The target is a PEGA domain-containing protein from Hydrogenovibrio sp. SC-1: MKLNYFLVFFVALNILGCGGKNDTEPGGLDCTTSVYPGIAVYVFDQETDSPISCGATVVIGNGSFTETVTEVNLYDGFEGNCINFGALEGMVGKGSYTVIVSKVGYQDYVATDVEVVEGYCGVITTDVEVYLSK

The starting binder is a nanobody, numbered sequentially rather than by an antibody scheme: QVQLAESGGGLVQAGGSLRLSCAASGRISDAKEMGWFRQAPGKERDFVAGIFWKTGNTYYADSVKGRFTITRDNYKNTLYLQMDSLKPEDTAVYYCKGTFSEDGYNGREDVWGQGTLVTVSS

Predicted starting complex, target first:
Amino acid sequence: MKLNYFLVFFVALNILGCGGKNDTEPGGLDCTTSVYPGIAVYVFDQETDSPISCGATVVIGNGSFTETVTEVNLYDGFEGNCINFGALEGMVGKGSYTVIVSKVGYQDYVATDVEVVEGYCGVITTDVEVYLSK
Amino acid sequence: QVQLAESGGGLVQAGGSLRLSCAASGRISDAKEMGWFRQAPGKERDFVAGIFWKTGNTYYADSVKGRFTITRDNYKNTLYLQMDSLKPEDTAVYYCKGTFSEDGYNGREDVWGQGTLVTVSS
């Protein structure tokens, strides 16, 4: 699921929501108004390297917060079956998280200290490649 | 925004080979991951092969392992799919897909090419 939306600028004035562009930050970069996942998890079979994200469950937490993701993000313009190479995306913000990945037929995988940081234009998605053992 | 353009499709006999190219405009160095997908008539789009740009790790659907090879050329800003030992079941429109940083620093934008047709005759 794609999430929208807020608008961030461009240095100056009028930057709430869908404001217009009227400045650039150092380096000439413009920020989008899209909201991005803090963590994107791609799941693979450790023996075969086959992508197996479909049917996986990802739990992202930091002691006071928990998000559970069970759907792989589908690409724009296509409806249909899950895509195993896709990511399970958590809409978490800046922080340090424990990520637990489970799938029927596989042992659970735990990653600790998964850091999400903010850059100039908001959260920078941390991509995590997870390999599951049977 | 990066644009992707596929080429190299065509008609080939079973057992033959083709090499698909996906030329990227813009900053392919900002790729997070790229891959090849295919859609046979009346079917859903399926994963074929993928590569994570930072690590170079490659991944394949079971149906193409050992026959297809994904590679990249950063200098030419191009992703390739070498398809060997082709079967009629490989007949499909092949799409290049990439996930890129949308604003050059963060974000995720999925970009698709327009597709190139591969037909494998028996």

The site spans target strands bearing Tyr42, Phe44 and the acidic Glu89, Asp127 and Glu129, together with nearby loops. The binder's CDR2 lies against target Phe44 and Phe85, its framework meets the Tyr75 loop, and CDR3 reaches the stretch from Cys121 to Thr125. All structures, and all verdicts on binding, come from computation rather than experiment. Each variant is made from and compared with the incumbent, the best design so far.

The substitution p.Tyr105Phe removes the hydroxyl from a CDR3 ring resting on target Leu29. It is predicted to be tolerated, and the starting design stays. Phe105 touches target Cys121 while binder Asn106 lets go of it, perhaps an even trade.

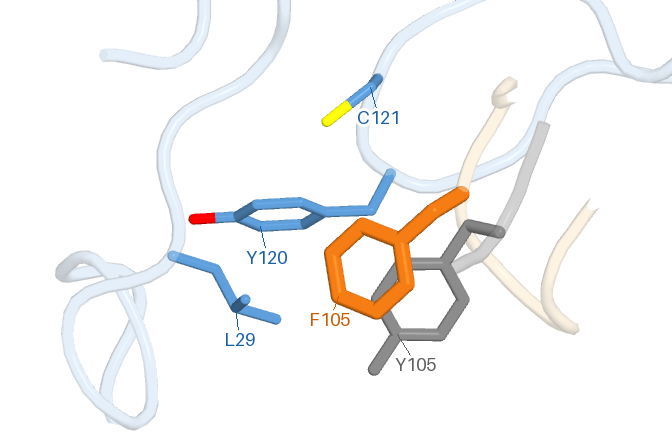
Binder p.Tyr105Phe, old side chain gray and new orange, with target Leu29, Tyr120 and Cys121 in blue. Throughout, dashed lines are the polar contacts of just the one model drawn; some don't hold up in repeat predictions, and the text doesn't count them.

In p.Tyr59Ser + p.Glu102Ser, the outgoing tyrosine touches target Phe44, Asp49 and Phe85 and hydrogen-bonds to Glu129 and Tyr131, while the glutamate meets target Thr32 and Tyr36. The pair is predicted to strengthen binding and becomes the incumbent. Ser59 touches target Phe85 and bonds to the Asn84 backbone, and Ser102 meets target Ile124. The binder shifts, so smaller side chains may allow a better seating, though neither can be credited alone.

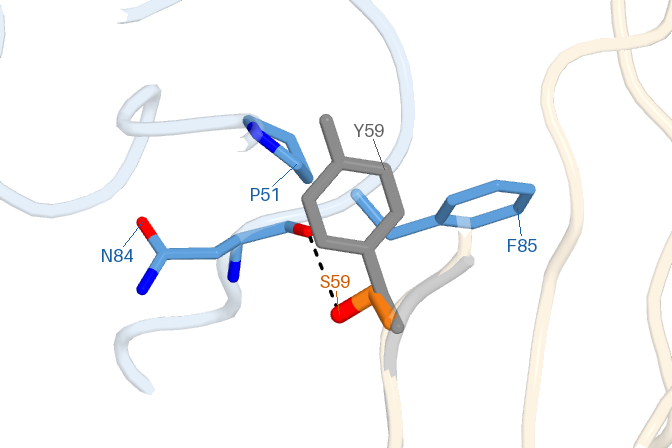
Binder p.Tyr59Ser with target Pro51, Asn84 and Phe85.

Next, p.Asn57Arg + p.Arg108Gly replaces an asparagine bonded to the target's Asp49 backbone and an arginine engaging target Tyr42, Glu89 and Thr125. This is expected to hurt badly, and no reliable pose emerges. Losing the salt bridge to Glu89 is one plausible cause.

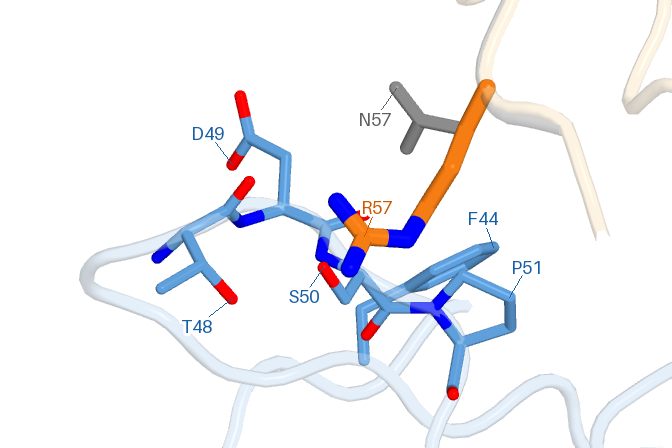
Binder p.Asn57Arg, overlaid on the earlier pose, with target Phe44, Asp49 and Pro51.

With p.Ile51Gly, a CDR2 residue that only grazes target Phe85 loses its side chain. The predicted effect is strongly negative. Gly51 remains marginal, but the binder moves and its Phe37 leaves target Leu74 and Tyr75. The isoleucine probably supports the nanobody's own fold.

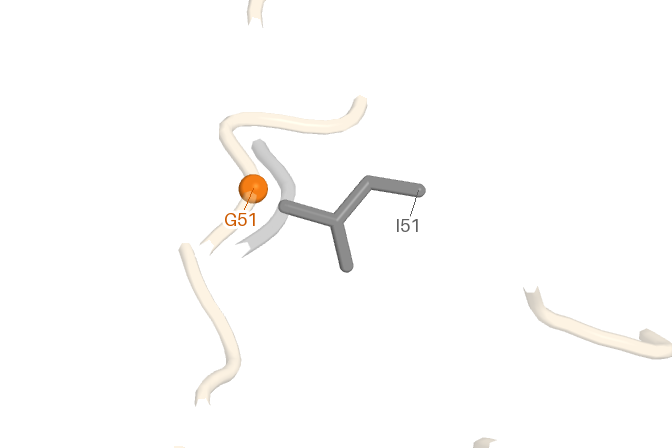
Binder p.Ile51Gly, with the old binder overlaid on the new pose.

The variant p.Ser59Lys + p.Asn106Arg alters the serine bonded to target Asn84 and an asparagine skimming target Thr32, Tyr36 and Cys121. It is predicted to weaken binding greatly. Lys59 forms a salt bridge with target Asp49 and Arg106 brushes Tyr36, but the framework loses contacts with target Leu74 and Tyr75. A new charge pair apparently cannot repay the altered seating.

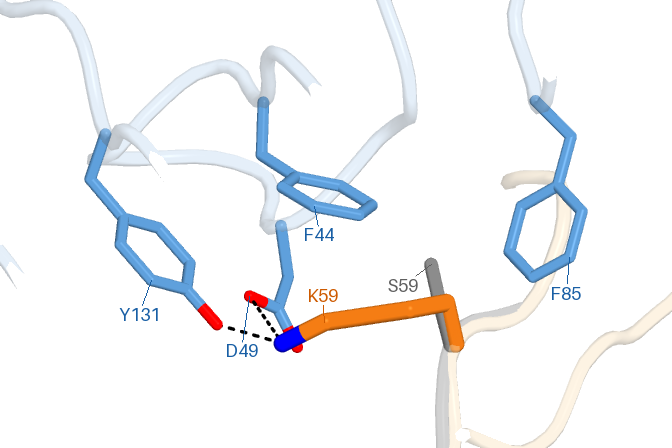
Binder p.Ser59Lys with target Phe44, Asp49, Phe85 and Tyr131.

Two tyrosines enter CDR2 in p.Gly50Tyr + p.Lys54Tyr, replacing residues that scarcely reach target Phe85 and Glu129, respectively. The change is predicted to be severely damaging, leaving no dependable pose. Position 50 may lack room for a ring, although either substitution could be responsible.

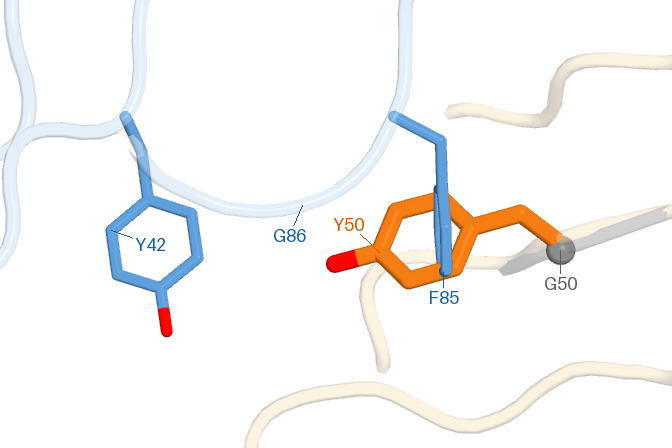
Binder p.Gly50Tyr, overlaid on the earlier pose, with target Tyr42, Phe85 and Gly86.

In p.Glu33Ser + p.Gly107Tyr, the old glutamate lies against target Tyr42 and Phe85, and the glycine shares a backbone hydrogen bond with target Thr125. The pair is predicted to diminish binding sharply. In a shifted pose, Ser33 keeps only Phe85 and Tyr107 trades Thr125 for target Tyr36. Either loss might matter.

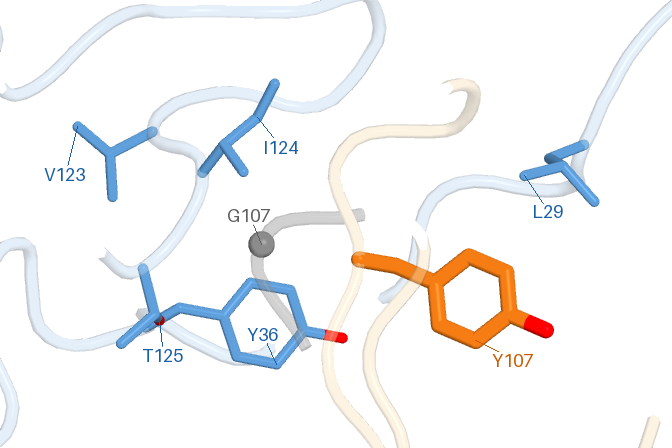
Binder p.Gly107Tyr with target Tyr36, Ile124 and Thr125.

The variant p.Gly107Trp + p.Arg108Asn changes that same glycine and the arginine holding target Tyr42 and Glu89. It is expected to hurt considerably. The binder shifts, Trp107 finds no lasting partner, and Asn108 bonds to target Tyr36. Suspicion again falls on the missing positive charge, though it is not tested alone.

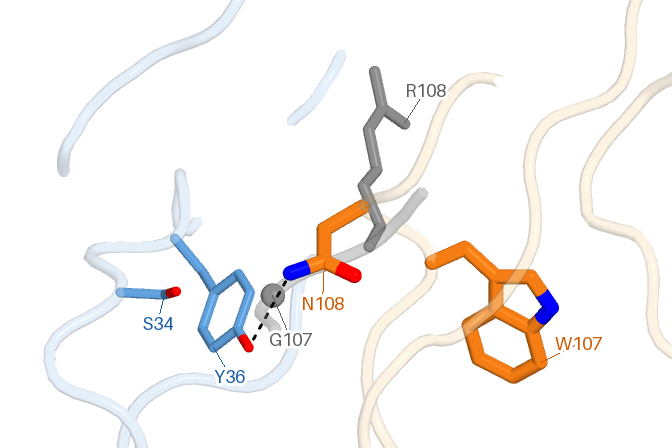
Binder p.Gly107Trp + p.Arg108Asn with target Ser34 and Tyr36.

With p.Tyr105Ile, a branched chain replaces a tyrosine now touching target Tyr120 and bonded backbone to backbone with Cys121. Predicted binding hardly changes, and the incumbent stays. Ile105 retains both contacts and adds target Leu29, suggesting that the ring is dispensable.

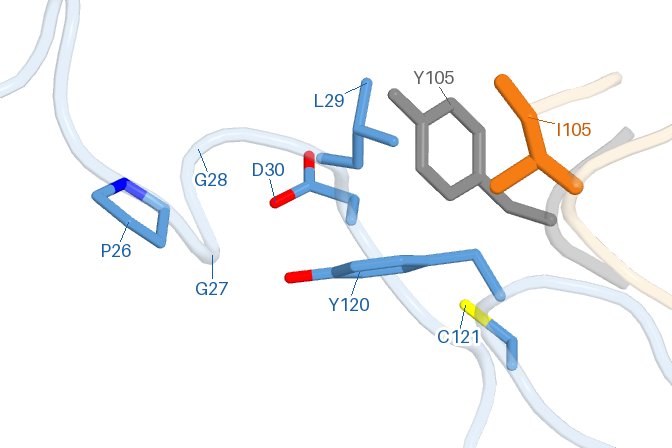
Binder p.Tyr105Ile with target Leu29, Tyr120 and Cys121.

Next, p.Asn57Ile + p.Ser102Glu replaces the asparagine at target Asp49 and the serine at target Ile124. The combination is predicted to boost binding and is carried forward. Ile57 lies against target Phe44 and Asp49, whereas the restored Glu102 has no stable contact. Nonpolar packing on Phe44 is an attractive explanation, but the substitutions are not separated.

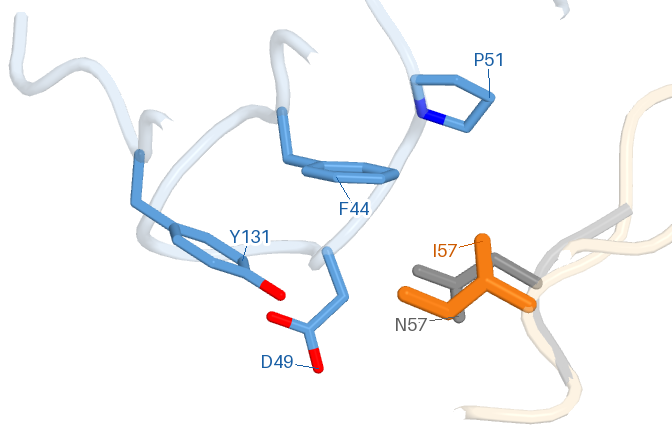
Binder p.Asn57Ile with target Phe44, Asp49, Pro51 and Tyr131.

In CDR1, p.Glu33Thr shortens a residue that hydrogen-bonds to target Tyr42 and touches Phe85 and Gly86. It is predicted to be advantageous and gives the new incumbent. Thr33 keeps contact with both rings, while binder Lys32 gains target Tyr42 and switches its salt bridge from Asp127 to Glu129. Shedding a negative charge near this acidic surface, while preserving packing, probably helps.

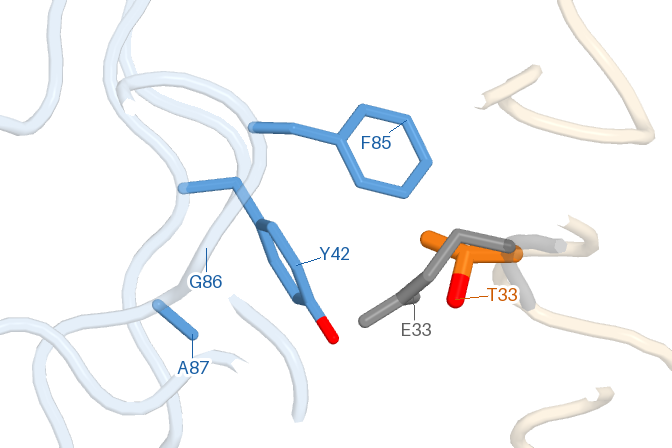
Binder p.Glu33Thr with target Tyr42, Phe85 and Gly86.

The substitution p.Tyr105Leu replaces the ring currently against target Leu29 and Tyr120. The predicted effect is neutral, so tyrosine stays. Leu105 touches Tyr120 and bonds to target Cys121 through the backbone, an interaction needing no particular side chain.

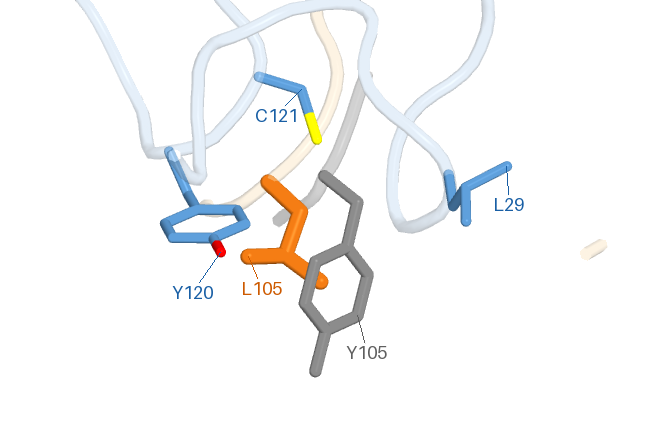
Binder p.Tyr105Leu with target Leu29, Tyr120 and Cys121.

In p.Gly50Asp + p.Glu102Leu, the glycine lightly brushes target Phe85 and the glutamate now rests on target Ile124. This variant is predicted to weaken binding greatly and cannot be placed with confidence. Crowding at position 50, perhaps worsened by burying a charge, could explain it.

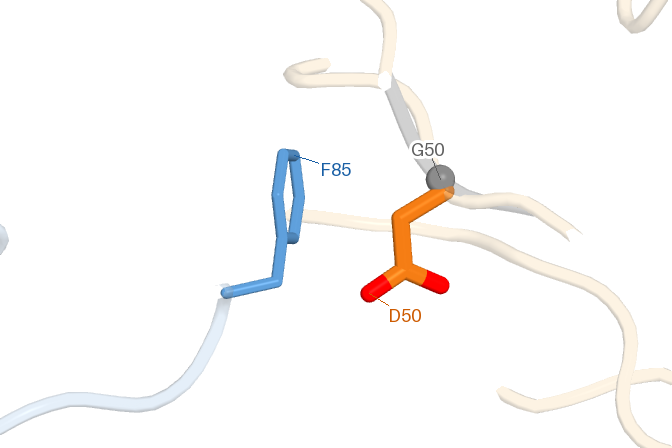
Binder p.Gly50Asp with target Phe85.

With p.Phe52Leu, CDR2 gives up a ring nestled among target Tyr42, Phe44 and Phe85. The predicted effect is strongly negative. Leu52 keeps both phenylalanines and reaches target Glu129, but the pose shifts, and both it and binder Lys32 lose Tyr42. This aromatic cluster seems to need a broad, flat partner.

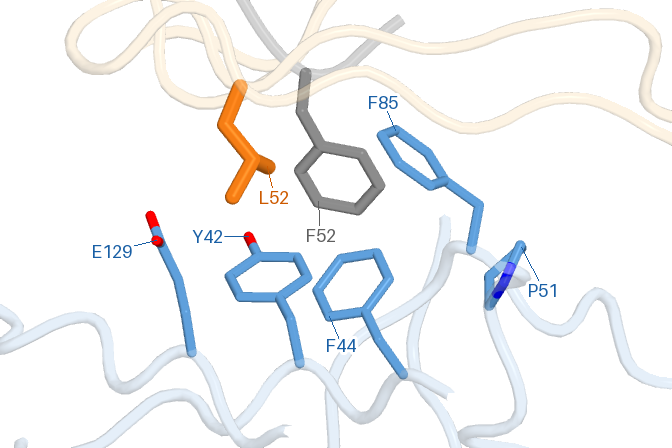
Binder p.Phe52Leu with target Tyr42, Phe44, Phe85 and Glu129.

The substitution p.Gly50Asn puts a neutral amide on the residue at the edge of target Phe85. It is predicted to be highly damaging, with no trustworthy pose. Here position 50 is isolated, and lack of space would fit the tyrosine, aspartate and asparagine results alike.

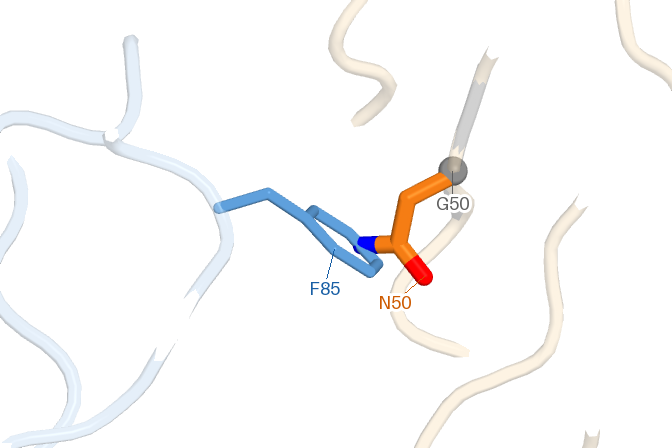
Binder p.Gly50Asn, overlaid on the earlier pose, with target Phe85.

In CDR3, p.Gly104Phe + p.Tyr105Pro replaces a glycine grazing target Tyr120 and the tyrosine against Leu29 and Tyr120. The pair is predicted to be tolerated but is not kept. Phe104 has no persistent partner, and Pro105 makes the backbone bond to target Cys121. Side chains here appear to contribute little.

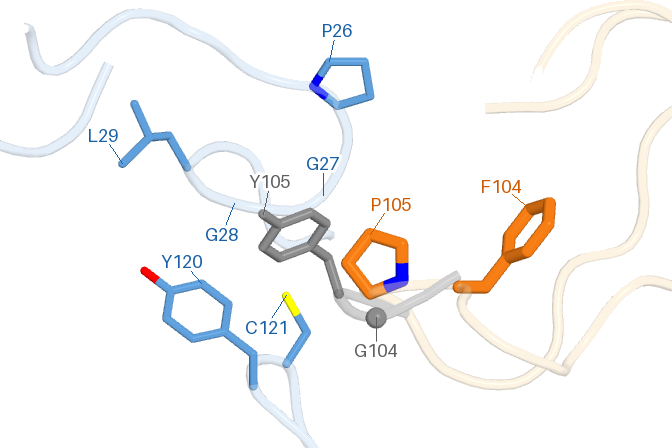
Binder p.Gly104Phe + p.Tyr105Pro with target Leu29, Tyr120 and Cys121.

The variant p.Ser59Tyr + p.Gly107Phe enlarges a serine touching target Phe85 and the glycine bonded to target Thr125. Binding is expected to stay about level, and the incumbent remains. In a shifted pose, Tyr59 spreads over target Pro51, Ile83, Asn84 and Phe85, while Phe107 loses the Thr125 bond. Gain may offset loss, and evidently neither small residue is indispensable.

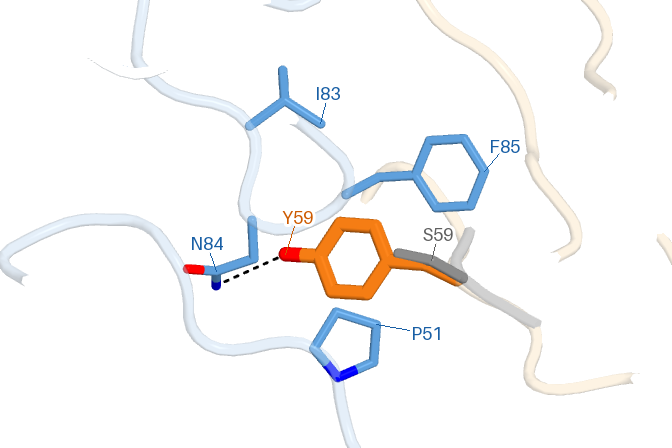
Binder p.Ser59Tyr with target Pro51, Ile83, Asn84 and Phe85.

In p.Phe52Gly + p.Ile57Val, the residues trimmed are the ring in the target's aromatic cluster and the isoleucine against target Phe44, Asp49 and Pro51. This is predicted to diminish binding drastically, and no credible pose is found. Stripping nonpolar surface from around Phe44 is the likely reason.

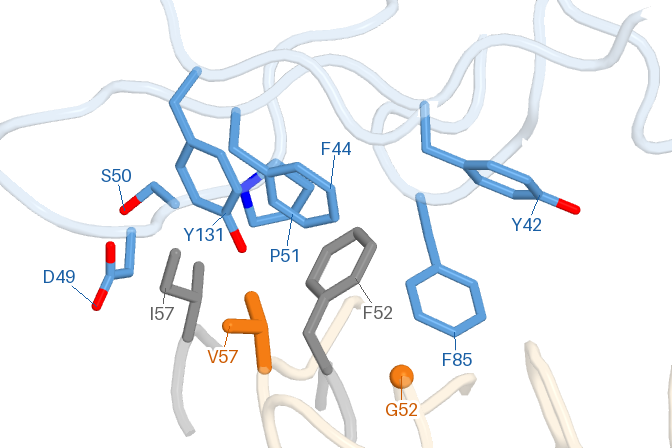
Binder p.Phe52Gly + p.Ile57Val with target Tyr42, Phe44, Asp49 and Phe85.

The best design overall carries p.Glu33Thr + p.Asn57Ile + p.Ser59 replaced by nothing further after p.Tyr59Ser; its differences from the start are thus Thr33, Ile57 and Ser59, and it is predicted to bind far more strongly: QVQLAESGGGLVQAGGSLRLSCAASGRISDAKTMGWFRQAPGKERDFVAGIFWKTGITSYADSVKGRFTITRDNYKNTLYLQMDSLKPEDTAVYYCKGTFSEDGYNGREDVWGQGTLVTVSS

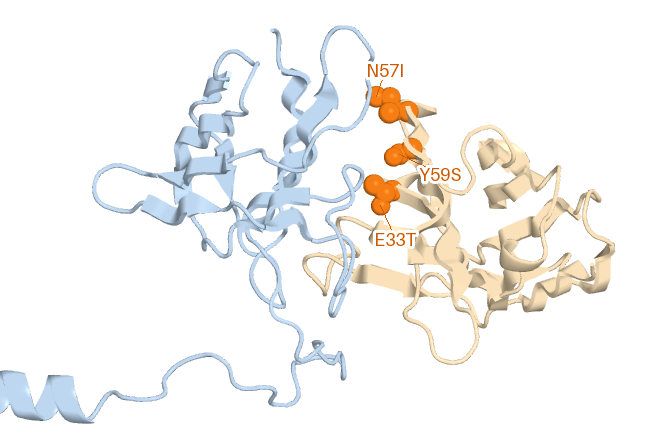
The final complex, target pale blue and binder pale orange, with side chains that differ from the start as orange spheres.

The predictions favor a binder that covers target Tyr42, Phe44 and Phe85 with an aromatic ring at 52, a compact neutral residue such as threonine at 33 and, on evidence from paired substitutions, isoleucine at 57. Serine suits 59, although tyrosine can be accommodated. In the modelled complex, binder Lys32 and Arg108 answer the target's acidic Glu89, Asp127 and Glu129, while framework Phe37, Phe47 and Trp112 cover target Leu74, Tyr75 and Ile83. Binder position 105 accepts varied side chains without predicted gain.

The predictions argue against adding a side chain at binder Gly50, stripping Ile51, shrinking Phe52 and, less certainly, replacing Arg108. Gly50 and Ile51 hardly reach the target, so sparse contact does not make a residue safe to change.